# Side-chain replacements in a minibinder against Kbp

The target was the bacterial potassium binding protein Kbp.

Target sequence: MALADKYGDVLGLAQQLGVKNGNWKEEGGKIHMWGTTDYQLQANQLWDKIKEHPGWENEVVADIKADKKDIFGTYTVASGDTLSKLAKRFYGDAMKYPAIFEANRDVLKDPDKIQVGQTLNIPNP

Starting binder sequence: QLFSENMTFEEAARIYRRLMRAIADNDDLDEDEKDAAMLFIFKYFTKWYDRNGIKTGELYYFFLQ

The two are predicted to dock like this:
Amino acid sequence: MALADKYGDVLGLAQQLGVKNGNWKEEGGKIHMWGTTDYQLQANQLWDKIKEHPGWENEVVADIKADKKDIFGTYTVASGDTLSKLAKRFYGDAMKYPAIFEANRDVLKDPDKIQVGQTLNIPNP
Amino acid sequence: QLFSENMTFEEAARIYRRLMRAIADNDDLDEDEKDAAMLFIFKYFTKWYDRNGIKTGELYYFFLQ
């Protein structure tokens, strides 16, 4: 129970994201977590949350899979975001931001005019 | 003009990628300057391929390569 309390934020995020076929248990001094997210971005969000905890390498065993192969995920624009910064973050390559723009032409008319609160589809690399 | 009228998409795409790489590799530019320069080049490229009837809704695959 102590690790489930410590990683309660991870478990809460998994519920919020609608993780399928998921569960957790504490065993052998570790918390074991598993499940399937709709998108790889969500799986990465869960891993990022795990890694916020000092000592996670010795405490967590996670098996998180992503279901969709063509869409990495959705992302809600936050203050200070630009498409190039998002591409750097999600693809490791700012030059790939046109992929995000082209995948969202239904809501984006200009690549420098994204707005806080817009939800964007992030295509899989 | 960065892109000639009647260029093929493949020719224009090669110019685009060369310019973007040159910006990315330019050590005299900070991240904000690189972002602004890349955005300028991309906006010019999108105007060119929109004008030339390239299907835009499926182009994201090209930019992931």

Every structure described here, and every rise, fall or lack of change in affinity, was estimated by computation rather than measured.

## Trial 1: T46F, D50E, Y60I

In the binder's helix 2, T46 grazed the target's F101 and E102, and D50 formed a salt bridge with R105; in helix 3, Y60 lay against A99, E102, A103 and P123 (positions above 65 always belong to the target). Predicted affinity rose sharply, and the variant became the running best. F46 packed against F101 and R105, E50 kept the bridge, and I60 retained all but A99. The ring at 46 plausibly filled space that threonine could not, although no replacement was isolated.

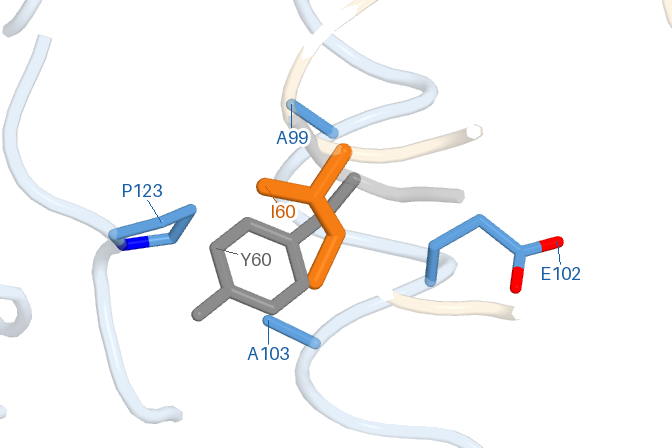
Y60I beside target A99, E102, A103 and P123, with the old side chain gray, the new one orange and target residues blue. In every panel, a dashed line is a polar contact in that particular model; a bond that most other predictions lack is treated as absent in the text.

## Trial 2: Q1S, R17K, F40K, T56R

Of these binder residues, only T56 in helix 3 had a steady contact, with the target's E102. The result was a predicted gain, and all four replacements were carried forward. R56 hydrogen-bonded to the E102 backbone and packed against E102 and R105. A long, basic side chain may suit this acidic neighbor, though the three replacements without contacts could also have contributed.

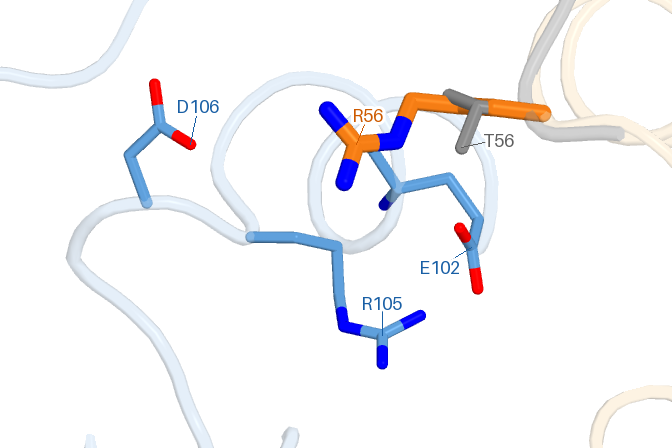
T56R with target E102, R105 and D106.

## Trial 3: F42L, Y49H, L64P, Q65G

The binder's F42 sat against Y97, P98, F101 and P111, and Y49 hydrogen-bonded to E102. L64 touched Y91 and A99 and made a backbone hydrogen bond to K96, which Q65 only brushed. Predicted affinity fell steeply. No reliable pose emerged, but shrinking F42 and placing proline in a helix were both plausible liabilities.

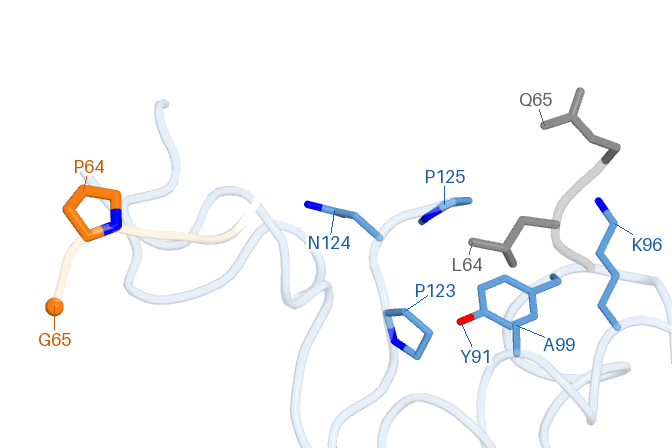
L64P and Q65G overlaid on the earlier pose, near target Y91, K96, A99 and P123 to P125.

## Trial 4: M20A, F46R, E50D, L59N

The binder's M20, in helix 1, grazed M95; F46 and E50 engaged R105, and L59 rested on E102. A large predicted loss followed, with no dependable pose. Arginine at 46 may have repelled R105, whereas aspartate at 50 had bridged to it in the starting design.

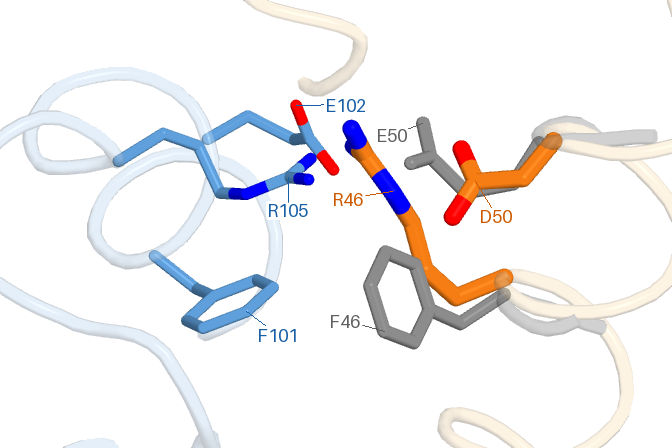
F46R and E50D overlaid on the earlier pose, beside target F101, E102 and R105.

## Trial 5: S1D, R56K, Y61N

The binder's R56 bonded to the E102 backbone, while S1 and Y61 had no lasting contacts. Predicted affinity was essentially unchanged, and the running best stood. K56 only skimmed E102 and A103, suggesting that positive charge here might matter more than arginine's hydrogen bond.

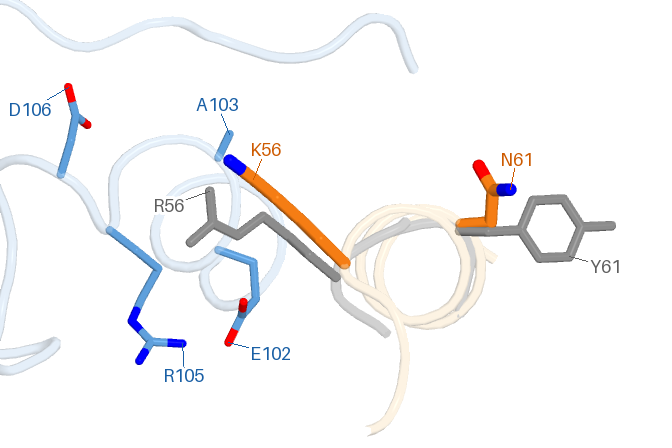
R56K and Y61N with target E102, A103, R105 and D106.

## Trial 6: L39Y, Y49F, R56N, I60M

The binder's L39, in helix 2, packed against the target's loop residues P111 and D112, while Y49, R56 and I60 all met E102. Predicted affinity dropped heavily. The pose was uncertain, but removing both the Y49 hydroxyl and the R56 charge may have left E102 poorly partnered.

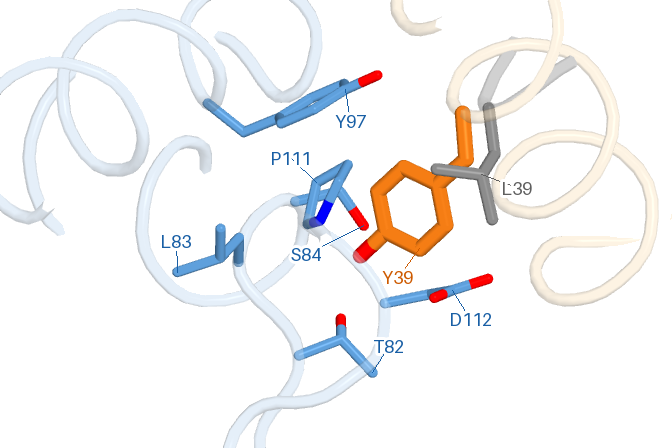
L39Y among target T82, L83, S84, Y97, P111 and D112.

## Trial 7: Y49R, R56E, I60R, L64W

Binder residues Y49 and R56 hydrogen-bonded to E102, and I60 and L64 covered the largely nonpolar patch of Y91, A99, A103 and P123. The predicted loss was large, and the complex could not be modelled confidently. Glutamate near E102, a charge on that patch and tryptophan's bulk were all possible causes.

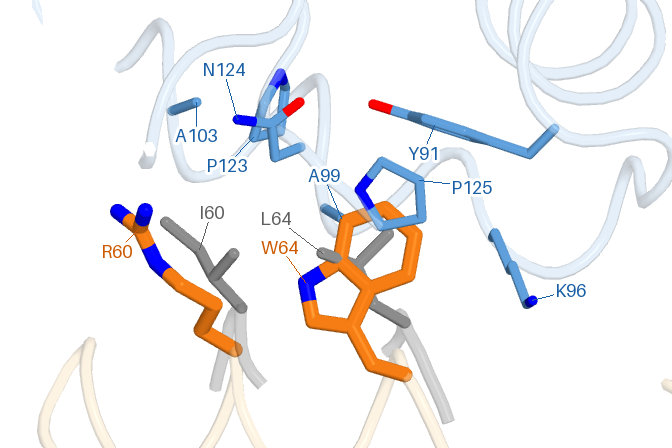
L64W and I60R near target Y91, K96, A99, A103 and P123 to P125.

## Trial 8: R21K, M38A, F42M, R56K

The binder's R21 grazed M95, M38 packed on it, F42 lay against Y97, P98, F101 and P111, and R56 engaged E102. Predicted affinity fell far below the running best. A38 still touched M95 and gained a backbone hydrogen bond to Y97, and M42 kept the same partners, but packing of F46 on R105 and Y49 on E102 disappeared. Since R56K had been tolerated in trial 5, poorer filling at 38 or 42 seemed likelier.

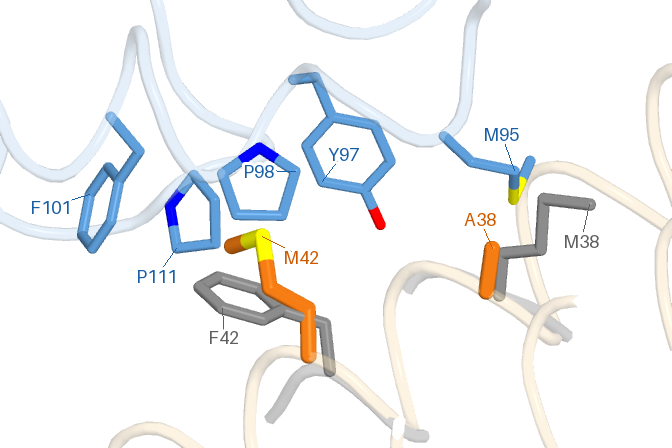
F42M and M38A against target M95, Y97, P98, F101 and P111.

## Trial 9: L39Q, L59R, L64F

These three binder leucines contacted P111 and D112, E102, and Y91 and A99, respectively. The variant suffered a large predicted loss. Its pose was unreliable, leaving it open whether the two polar side chains or the larger ring were responsible.

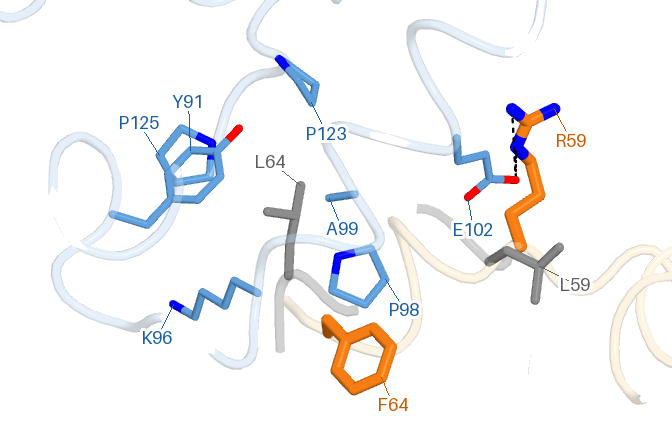
L64F and L59R with target Y91, K96, P98, A99, E102, P123 and P125.

## Trial 10: R56T, I60Y, L64F

Two replacements restored starting residues where the binder's R56 and I60 touched E102; the third enlarged L64 beside Y91 and A99. Predicted affinity declined sharply, without a credible pose. Rings at both 60 and 64, one helical turn apart, may have crowded each other.

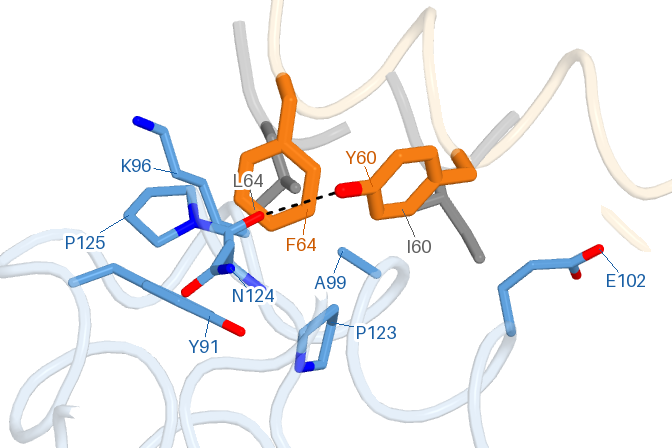
L64F and I60Y near target Y91, K96, A99, E102 and P123 to P125.

## Trial 11: F42W, K43R, R56Y, L64Y

The binder's K43 formed salt bridges with D110 and D112, while F42 lay beside Y97, R56 beside E102 and L64 beside Y91. A large predicted loss resulted. No trustworthy pose was found, although the added aromatic bulk may have exceeded the available space.

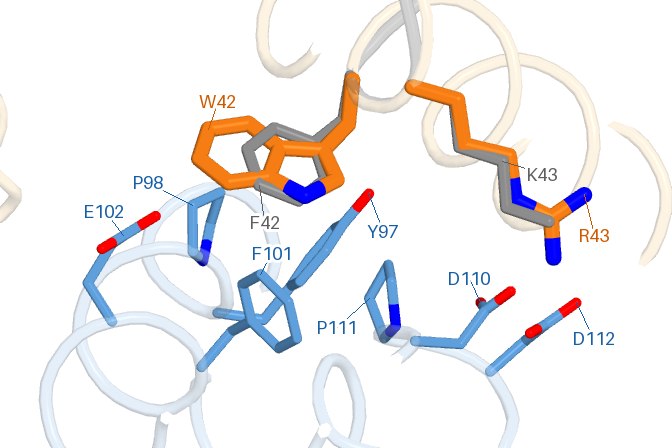
F42W and K43R overlaid on the earlier pose, near target Y97, P98, F101, E102 and D110 to D112.

## Trial 12: L39A, K43E, L59Q

The binder's L39 and K43 held the target's D110 to D112 loop, and L59 touched E102. Predicted affinity fell greatly, leaving the pose in doubt. Glutamate at 43 would face two aspartates, making repulsion a likely contributor.

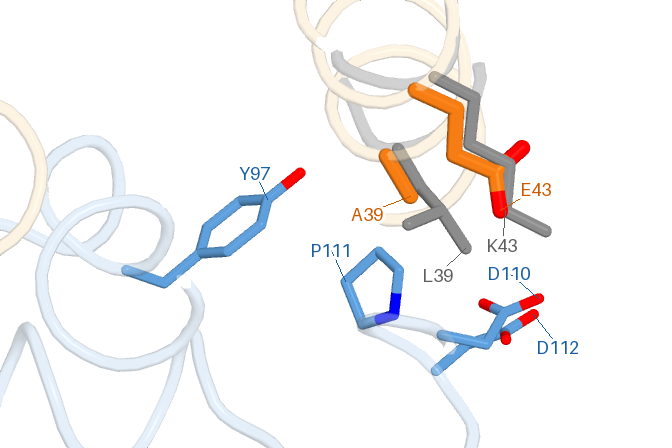
L39A and K43E overlaid on the earlier pose, beside target Y97, D110, P111 and D112.

## Trial 13: A24M, F42Y, R56A, F63M

The binder's A24 just reached M95, F42 lay beside Y97 and F101, R56 bonded to E102, and F63 covered P98, A99 and E102. The predicted loss was severe. M24 packed on M95 and Y42 kept its partners, but A56 scarcely met E102 and M63 retained only P98. M38 also left M95, and L64 lost its bond to K96. Thinner coverage by helix 3 may have contributed.

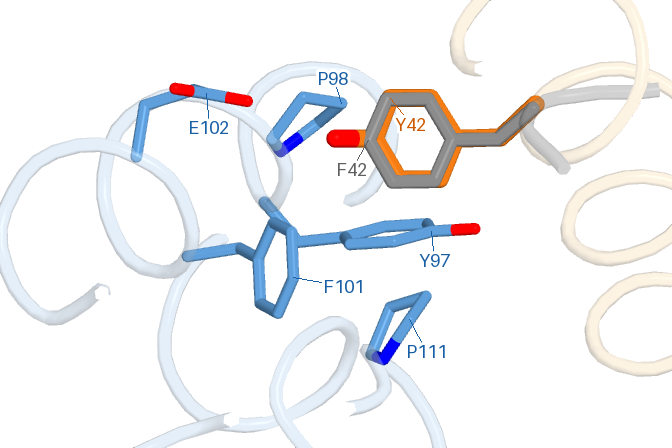
F42Y against target Y97, P98, F101, E102 and P111.

## Trial 14: R21L, L39K, F46Y, F63L

The binder's R21 brushed M95, L39 touched P111 and D112, F46 met F101 and R105, and F63 lay over P98 and A99. Predicted affinity went down markedly. K39 bridged to D112 and Y46 hydrogen-bonded to E102 and R105, but Y46 left F101, Y49 lost E102 and the E50 bridge broke. The new polar contacts apparently displaced established ones.

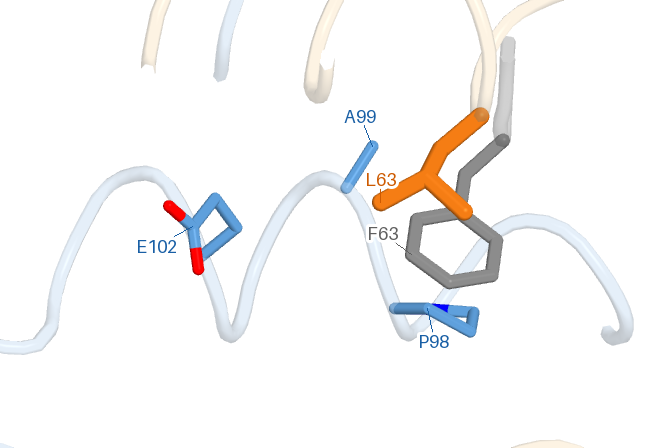
F63L beside target P98, A99 and E102.

## Trial 15: A13G, L19I, A24M

All three positions lay in the binder's helix 1, and only A24 reached the target, grazing M95. Predicted affinity rose, making this the running best. M24 packed against M95, although K43 no longer packed on P111. The longer nonpolar side chain probably helped, a benefit that other replacements may have masked in trial 13, but G13 and I19 were not tested separately.

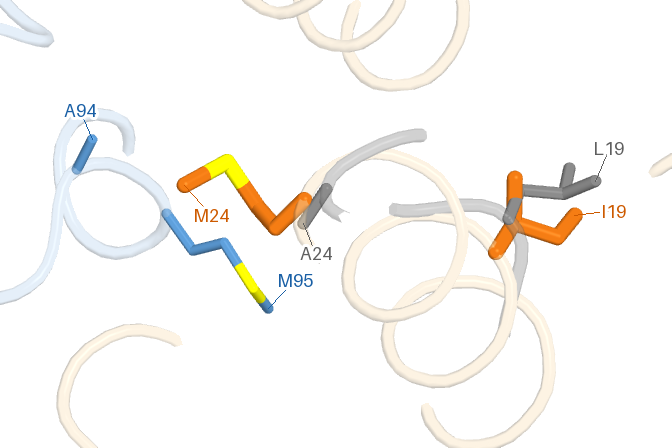
A24M and L19I with target A94 and M95.

## Trial 16: F46H, R56L, L64F

The binder's F46 packed on F101 and R105, R56 bonded to E102, and L64 now touched P123 and P125 as well as Y91 and A99. There was a predicted loss. H46 kept F101 and hydrogen-bonded to R105, while L56 merely packed on E102. F64 spread onto N124 but lacked the K96 backbone bond, and L59 and I60 lost contacts, suggesting that the ring displaced helix 3.

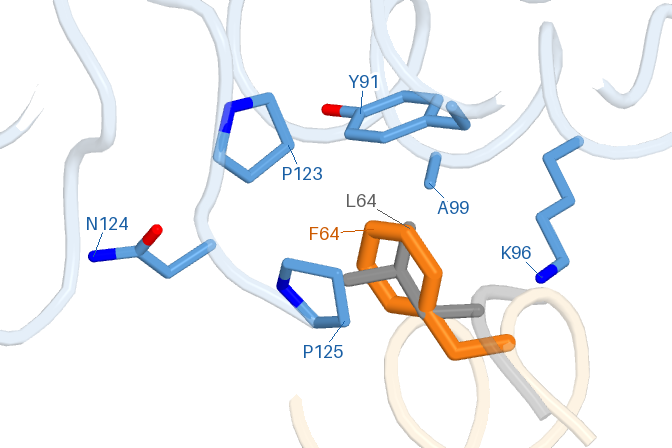
L64F among target Y91, K96, A99 and P123 to P125.

## Trial 17: L39W, F46E, I60T

The binder's L39 rested on P111 and D112, F46 on F101 and R105, and I60 on E102, A103 and P123. Predicted affinity fell. W39 exchanged P111 for Y97, T60 only skimmed P123, and E46 bridged to R105 but sat near the like-charged E102, which R56 no longer contacted. Repulsion and lost packing probably outweighed the new bridge.

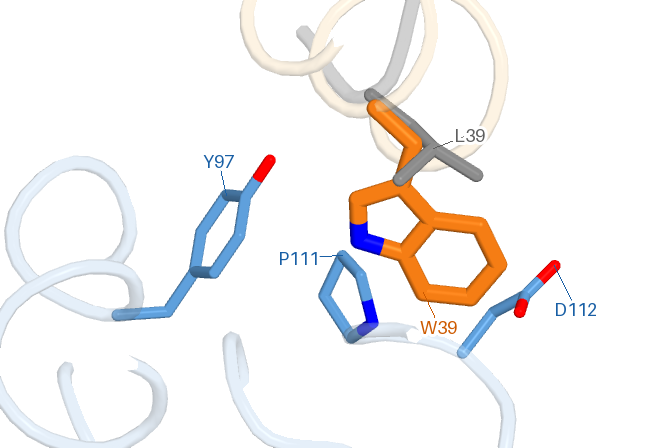
L39W beside target Y97, P111 and D112.

## What the predictions favor against Kbp

The best design came from trial 15 and combined the replacements of trials 1, 2 and 15, with a confidently modelled interface and a large predicted gain over the start.

Final binder sequence: SLFSENMTFEEAGRIYKRIMRAIMDNDDLDEDEKDAAMLKIFKYFFKWYERNGIKRGELIYFFLQ

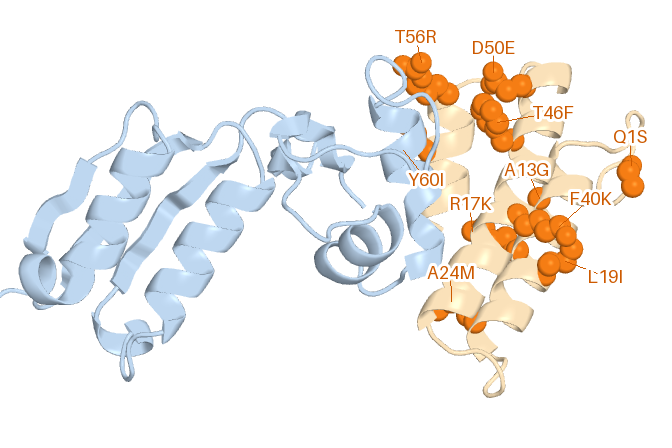
The final complex, with the target pale blue, the binder pale orange and side chains differing from the start as orange spheres.

Because replacements came in groups, the preferences at single positions remained inferences. The predictions favored a nonpolar core on the binder: phenylalanine at 42, 46 and 63 over the target's Y97 to F101, medium aliphatic residues at 39, 59, 60 and 64, and methionine at 24 and 38 against M95. Around that core, they favored lysine at 43 for D110, an acid at 50 for R105, and tyrosine at 49 with arginine or lysine at 56 for E102.

The changes to avoid, by the same predictions, were acids facing D110 or E102, smaller or polar side chains in the core, bulky rings or proline at 64, and new polar contacts made at the expense of existing packing.